Engineer: The target is the Splicing factor Cactin C-terminal domain-containing protein, and the site mixes hydrophobic side chains and prolines with acidic residues. How can a nanobody cover the nonpolar parts without burying an unpaired charge?

The target sequence: MLRQHYGWEEKYRPRKPRFFNRVRTCYFWNKYNQTHYDHDNPPPKIVQGYKFNIFYPDLIDKTKTPTWTLEPSDTPDTIIVRFHAGPPYEDVAFKVLNREWHLERFRGFRNVFDRGIMQLYFSFKKYCYRR

The starting nanobody: EVQLVESGGGLVQAGGSLGLSCSASGLTVSTSDSGWYRQAPGKQREFVARISSDGDLEYADTVKGRFTISRDNAKNTVYLQMNSLKPEDTAVYYCSSVASRIKAYWGQGTLVTVSS

Predicted complex (target, then binder):
Amino acid sequence: MLRQHYGWEEKYRPRKPRFFNRVRTCYFWNKYNQTHYDHDNPPPKIVQGYKFNIFYPDLIDKTKTPTWTLEPSDTPDTIIVRFHAGPPYEDVAFKVLNREWHLERFRGFRNVFDRGIMQLYFSFKKYCYRR
Amino acid sequence: EVQLVESGGGLVQAGGSLGLSCSASGLTVSTSDSGWYRQAPGKQREFVARISSDGDLEYADTVKGRFTISRDNAKNTVYLQMNSLKPEDTAVYYCSSVASRIKAYWGQGTLVTVSS
Repeated sequence: MLRQHYGWEEKYRPRKPRFFNRVRTCYFWNKYNQTHYDHDNPPPKIVQGYKFNIFYPDLIDKTKTPTWTLEPSDTPDTIIVRFHAGPPYEDVAFKVLNREWHLERFRGFRNVFDRGIMQLYFSFKKYCYRR
Repeated sequence: EVQLVESGGGLVQAGGSLGLSCSASGLTVSTSDSGWYRQAPGKQREFVARISSDGDLEYADTVKGRFTISRDNAKNTVYLQMNSLKPEDTAVYYCSSVASRIKAYWGQGTLVTVSS
């Protein structure tokens, strides 16, 4: 990964933000598993999405909202989510599964910056059957 | 269905040049972030070059000054011009694009072999 240079780094020492991230999971109920597992003996869980919470309490310009971008990863089954906030914070990046996202709020999508916390929550299309 | 198809790979002598193409269907390169990646045998896939939807360019340090990424929006195609090739550039080259569908798409790859 290429080293980033920040135009502001001479004035403010760059630092990594704190974060608290979670993985969304669900039971994998495909046709095979429906005949071999039940509610008492469920199949393995699979990754169904992510919740990112990145803390930016000391942003120099509090009027600017952090953003994120997607970049291809070193494997085709993963993708990189990179968060960009500005001084004094370095970019942070996370590897996630390379699957299409649900972008509807009723499916749990959240893309909000509030009180210093950047929240990006999403679920993947077509991985889980409903229970 | 999204497809990315690489072409232009082959055998070339060290110091030579080769142009790669990535023809896209099912997505629009002008509104996508597209790039080239490569993988040598036994190594991890590594970044080579990227062109954003806004036209911003990025290159790996190992190829700066030798490789040029570009695109032709009318042909829906992304290009990688590789000059001053070295044996260390030998790899399978992959095209990738990230579109508004929040997923990265990959081609099948095209082999480039640089002989000494």

Analyst: The structures and binding outcomes here are all computed rather than measured. At the start, binder Y37, S96, V98, A104 and W106 gather around target P72, in a loop. Binder R50 forms a salt bridge with target E71, on the adjoining strand. Each mutant is compared with the template, the best design so far.

Engineer: Can K103->N, in the binder's CDR3, be regarded as beneficial?

Analyst: No, it is predicted to be detrimental. K103 rests against target N98 and E100, whereas the mutant has no reliable placement. Asparagine may miss lysine's reach, or its positive charge beside the glutamate.

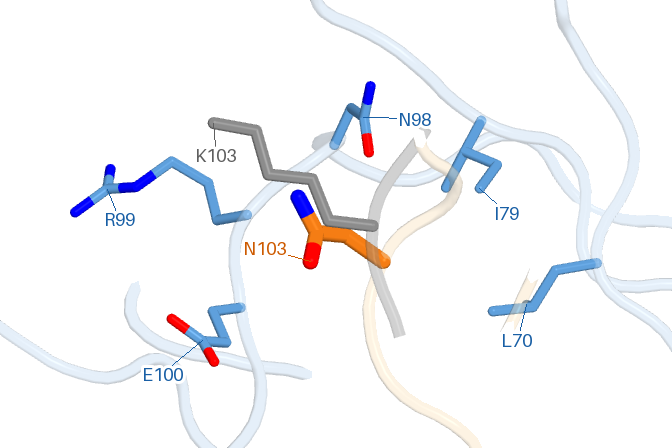
K103->N near target N98, R99 and E100, with the old side chain gray, the new one orange and target residues blue. Only one of the repeated predictions is pictured each time, with dashes for its possible hydrogen bonds; the description keeps to bonds found in a majority of the models.

Engineer: What's the verdict on K103->Q?

Analyst: Unfavourable, with weaker predicted binding and no dependable pose. Glutamine keeps more of lysine's length but is also neutral, which suggests that charge matters near target E100. K103 stays.

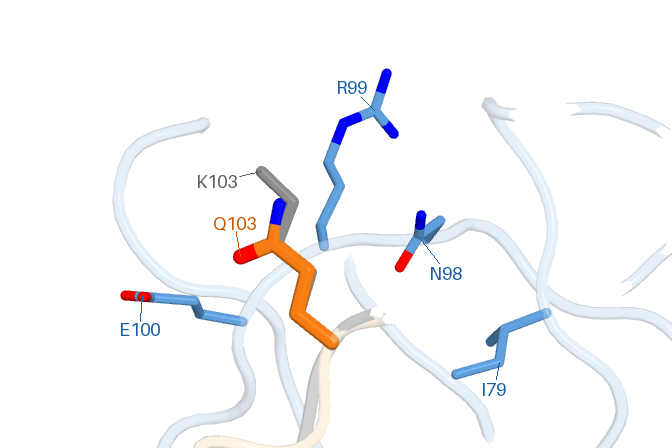
K103->Q beside target I79, N98, R99 and E100.

Engineer: Is A104->D, next along CDR3, a neutral change?

Analyst: No, it's predicted to be strongly detrimental. A104 fits against target P72 and I79 and makes a backbone hydrogen bond to target N98. The mutant cannot be placed confidently, plausibly because a carboxylate is costly to strip of water in that nonpolar space.

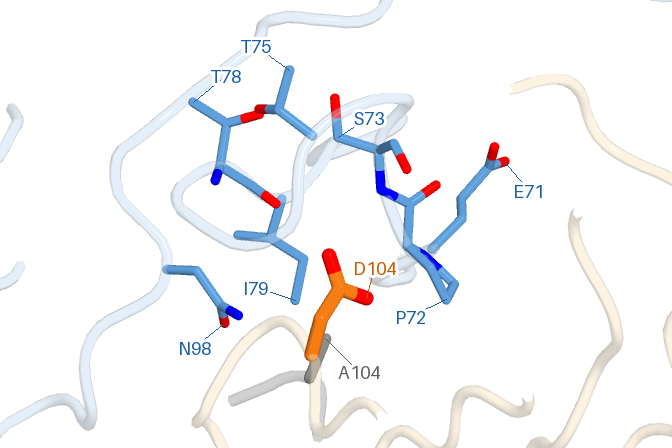
A104->D laid onto the earlier pose, near target P72, I79 and N98.

Engineer: Is S52->Y in CDR2, with S100->L in CDR3, predicted to strengthen or weaken binding?

Analyst: Predicted to strengthen it, so this mutant becomes the template. Neither position holds a steady target contact before or after, and binder R50 loses its salt bridge to target E71. The contacts don't explain the gain.

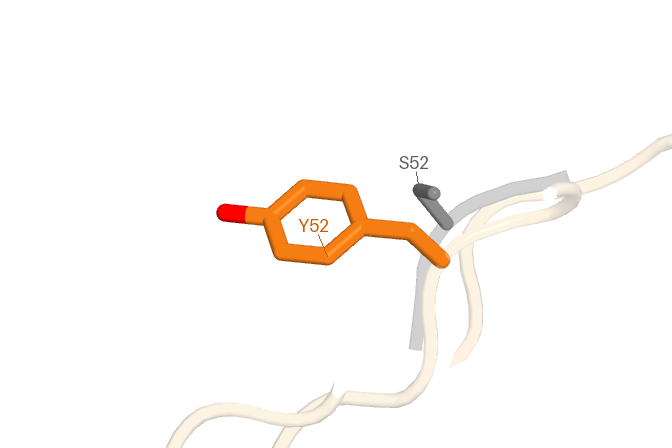
S52->Y, with no target residue close enough to be drawn.

Engineer: Does E58->D in CDR2, with A104->S, enhance affinity over the template?

Analyst: No, predicted affinity is greatly diminished, and the pose is uncertain. In this template E58 has no stable partner, while A104 sits against target P72 and I79. A hydroxyl in that nonpolar spot is the likelier problem, though the mutations aren't separated.

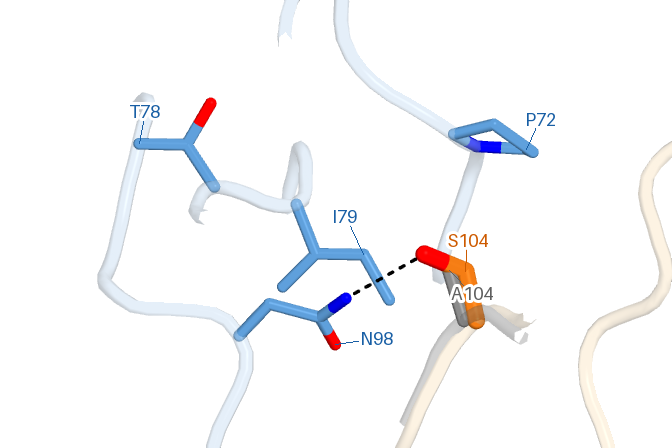
A104->S near target P72, I79 and N98.

Engineer: Is the CDR3 mutant with I102->F and Y105->R worth synthesizing for tighter binding?

Analyst: No, it is expected to bind far worse. I102 lies against target L70, W101 and L103, and Y105 hydrogen-bonds to target E100. No credible pose remains. The rigid phenyl ring may fit that patch poorly, or arginine may fail to replace tyrosine despite its complementary charge.

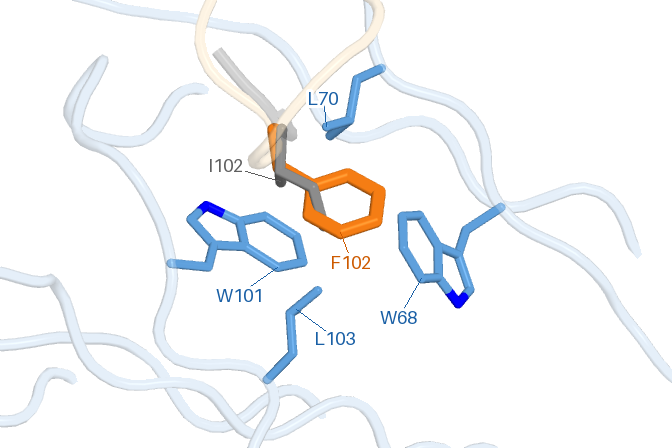
I102->F among target W68, L70, W101 and L103.

Engineer: Can D33->T, in CDR1, be regarded as beneficial?

Analyst: No, it is computed to be detrimental, so the template keeps D33. The aspartate has no lasting contact, whereas threonine meets target E71, and binder R50 regains its salt bridge there. These contacts look helpful and leave the decline unexplained.

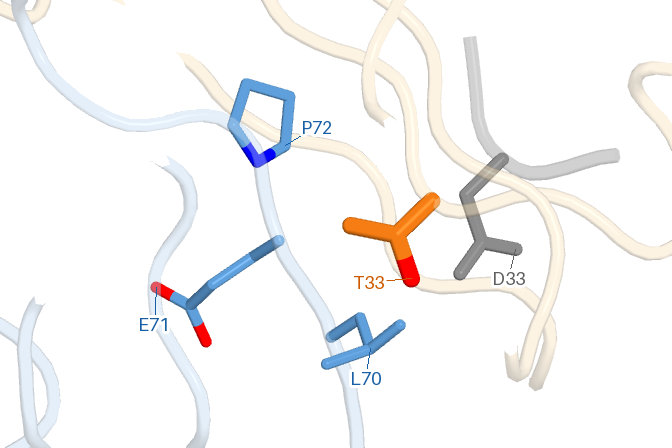
D33->T beside target L70, E71 and P72.

Engineer: What's the verdict on S96->K, V98->D and Y105->P together in CDR3?

Analyst: Very unfavourable, with much weaker predicted binding and no settled pose. In the template, S96 touches target P72, V98 covers target L70, E71 and P72, and Y105 bonds to target E100. The new charges may be poorly tolerated around P72, and proline lacks tyrosine's hydroxyl and could distort the loop.

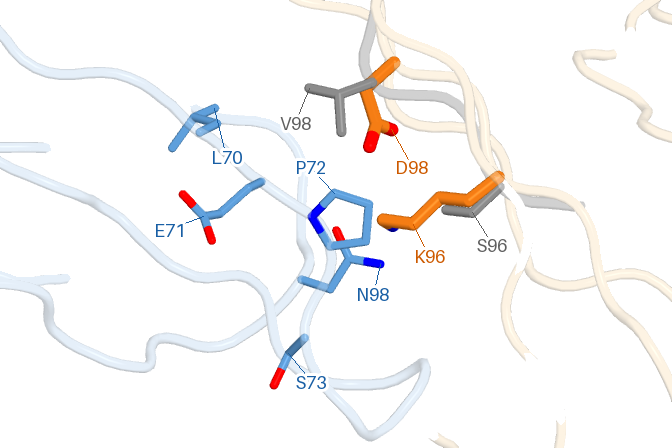
V98->D and S96->K laid onto the earlier pose, near target L70, E71 and P72.

Engineer: Is combining R50->L in CDR2 with S96->K and K103->R neutral for binding?

Analyst: No, it's predicted to be highly detrimental. Here R50 only grazes target E71 and P72, S96 meets P72, and K103 lies along target N98 and E100. The mutant's placement is unresolved. Arginine preserves the charge at 103, so crowding by lysine at 96 is a reasonable but unproven suspect.

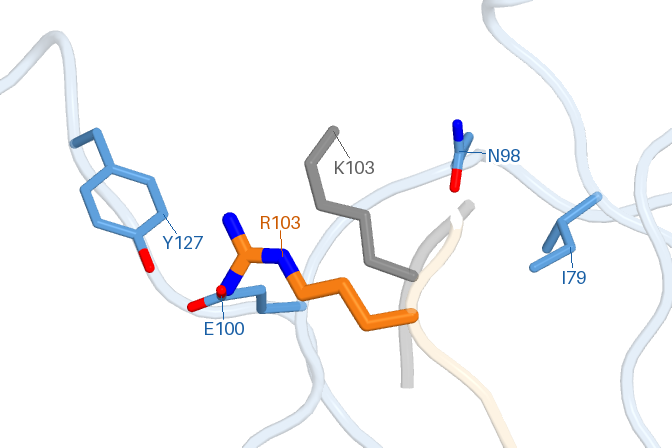
K103->R laid onto the earlier pose, near target I79, N98 and E100.

Engineer: Should S96->Q with Y105->I strengthen or weaken binding?

Analyst: It is predicted to weaken it greatly, leaving no trustworthy pose. Glutamine may be too long for serine's place against target P72, and isoleucine's side chain cannot make tyrosine's hydrogen bond to target E100. Either could be responsible.

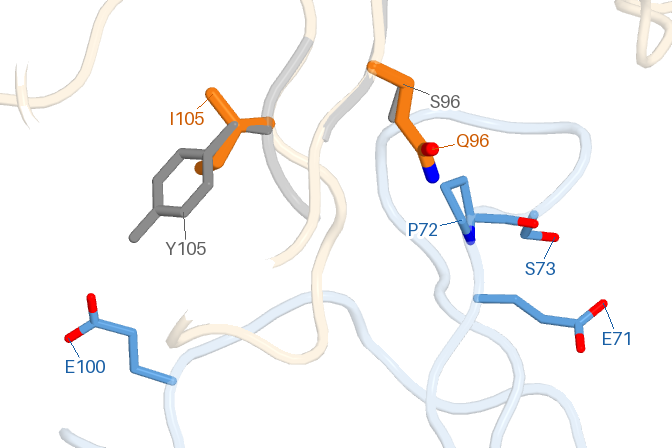
S96->Q and Y105->I laid onto the earlier pose, near target P72 and E100.

Engineer: Does D33->T, together with D56->N in CDR2 and R101->G in CDR3, enhance affinity over the template?

Analyst: Yes, predicted affinity is enhanced, and all three enter the template. The pose shifts. Binder T33 hydrogen-bonds to the backbone of target L70 and leans on target E71, which also gains a salt bridge from binder R50 and a hydrogen bond from binder Y52. In exchange, R101's salt bridge to target E100 goes, binder R45 leaves target P76, and binder A104 leaves target P72 and I79. Position 56 has no steady contact either way.

Since D33->T alone is predicted to hurt, its companions matter. Glycine may free CDR3 to settle differently, but nothing isolates its part.

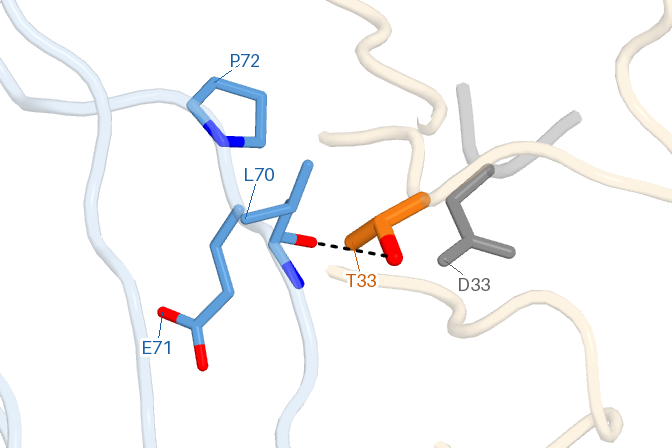
D33->T with target L70, E71 and P72.

Engineer: Is the CDR3 mutant with V98->L, L100->G and G101->S worth synthesizing?

Analyst: No, it is predicted to bind far worse. In the current template, binder L100 covers target W68, W101 and L103, and glycine gives that up. L98 reaches target I79 instead of E71, S101 skims target E100 much as glycine does, and binder T33 loses its contacts. Binder I102 moves onto target L70, W101 and L103, apparently without making up for the losses.

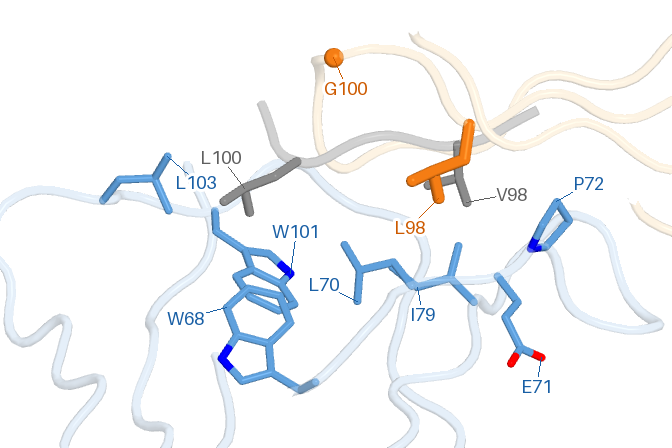
V98->L and L100->G near target W68, L70, P72, W101 and L103.

Engineer: Can S96->F, A99->I and A104->S, all in CDR3, be regarded as beneficial?

Analyst: No, the set is predicted to be severely detrimental, with no reliable pose. S96 adjoins target P72, A99 brushes target L70, and A104 makes its backbone bond to target N98. All three side chains grow, which may keep the loop from lying close to the target.

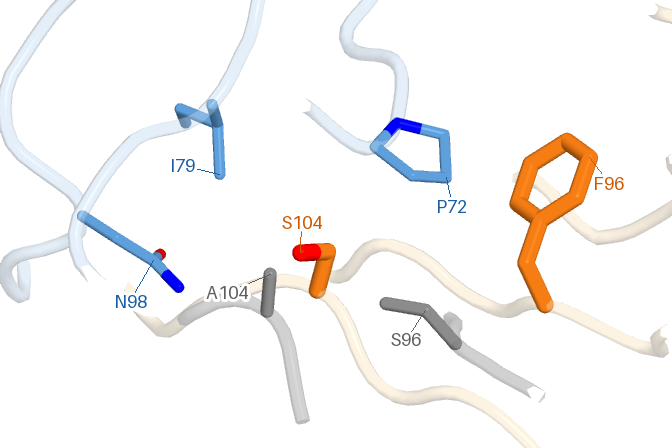
A104->S and S96->F near target P72, I79 and N98.

Engineer: What's the verdict on V98->K with G101->S?

Analyst: Unfavourable, with far weaker modelled binding. Lysine keeps valine's contacts with target L70 and P72 and swaps E71 for I79, so its charge probably sits in unsuitable, nonpolar surroundings. S101 makes only glancing contacts, and binder Y52 stops packing against target E71. Both mutants carrying G101->S fare badly, so it may share the blame.

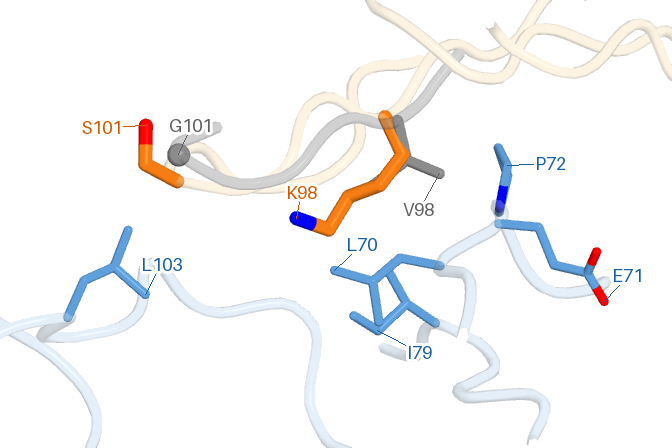
V98->K and G101->S near target L70, P72, I79 and L103.

Engineer: Is K103->I a neutral change?

Analyst: No, it's predicted to be very detrimental. K103 now lies against target N98 and R99. Isoleucine keeps both and adds target E100, but it offers that polar loop only a branched hydrocarbon. As with asparagine and glutamine, the lost positive charge may be the cost.

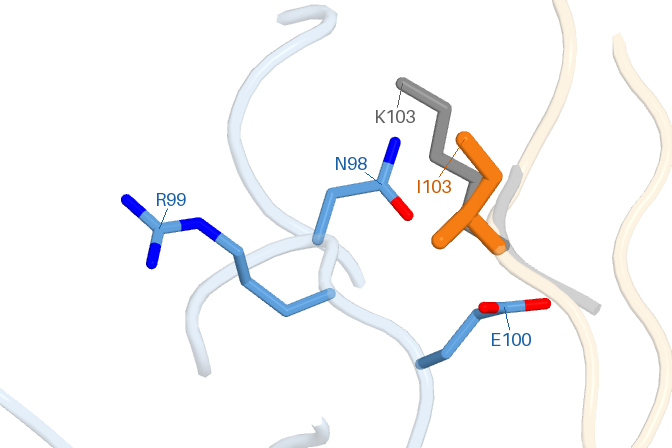
K103->I beside target N98, R99 and E100.

Engineer: Is E58->K predicted to strengthen or weaken binding?

Analyst: Predicted to strengthen it, and it joins the template. Neither side chain holds a steady target contact, though binder Y52 gains packing against target T69. Reversing this CDR2 charge may suit the acidic surface near target E71 at a distance, but that is an inference.

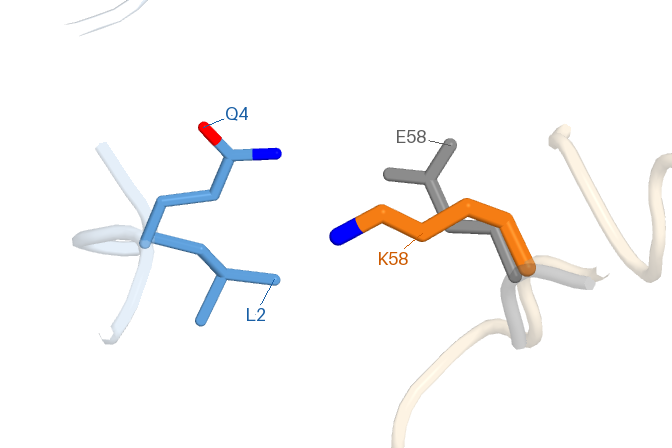
E58->K with target L2 and Q4.

Engineer: Does Y52->R with A104->Y enhance affinity over the template?

Analyst: No, computed affinity is sharply diminished, and the mutant finds no convincing pose. Y52 rests on target T69 and E71 and hydrogen-bonds to E71, a fit arginine may not reproduce. A bulky tyrosine at 104 could also disrupt the backbone bond to target N98.

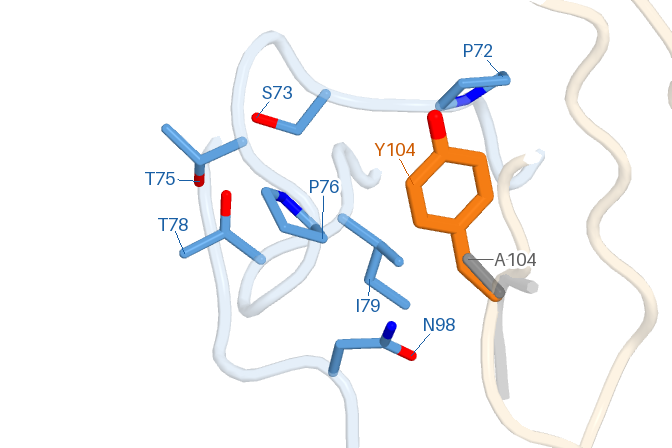
A104->Y near target P72, P76, I79 and N98.

Engineer: Which design comes out best overall?

Analyst: The one carrying D33->T, S52->Y, D56->N, E58->K, S100->L and R101->G. Its predicted binding is far better than the starting design's, with moderate confidence in the interface.

Its sequence: EVQLVESGGGLVQAGGSLGLSCSASGLTVSTSTSGWYRQAPGKQREFVARIYSDGNLKYADTVKGRFTISRDNAKNTVYLQMNSLKPEDTAVYYCSSVALGIKAYWGQGTLVTVSS

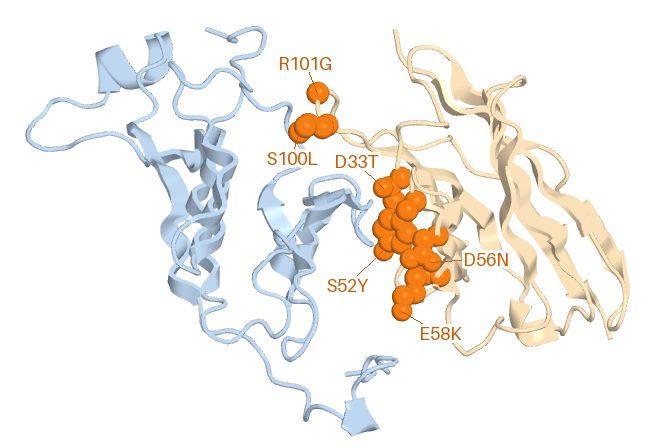
The final complex, with the target pale blue, the binder pale orange and side chains that differ from the start as orange spheres.

Engineer: So what does this target want from a binder?

Analyst: The predictions favor a close, uncharged fit around target P72. The binder supplies it with the framework aromatics Y37 and W106, a small S96 and a compact, nonpolar V98. A hydrophobic residue such as binder L100 covers target W68, W101 and L103.

Target E71 is best met by hydrogen-bonding and positive groups, here binder Y52 and R50, with T33 bonding to the backbone of target L70, although T33 is favored only in combination. Along target N98 and R99, the binder does best with lysine at 103 and alanine at 104. Lysine is also preferred to glutamate at binder position 58, even without a steady contact.

The predictions argue against neutral replacements for K103 and against aspartate at 104. Less certainly, because those mutations come in groups, they discourage larger side chains at 96 and 104, charge at 98, and removing the side chain at 100.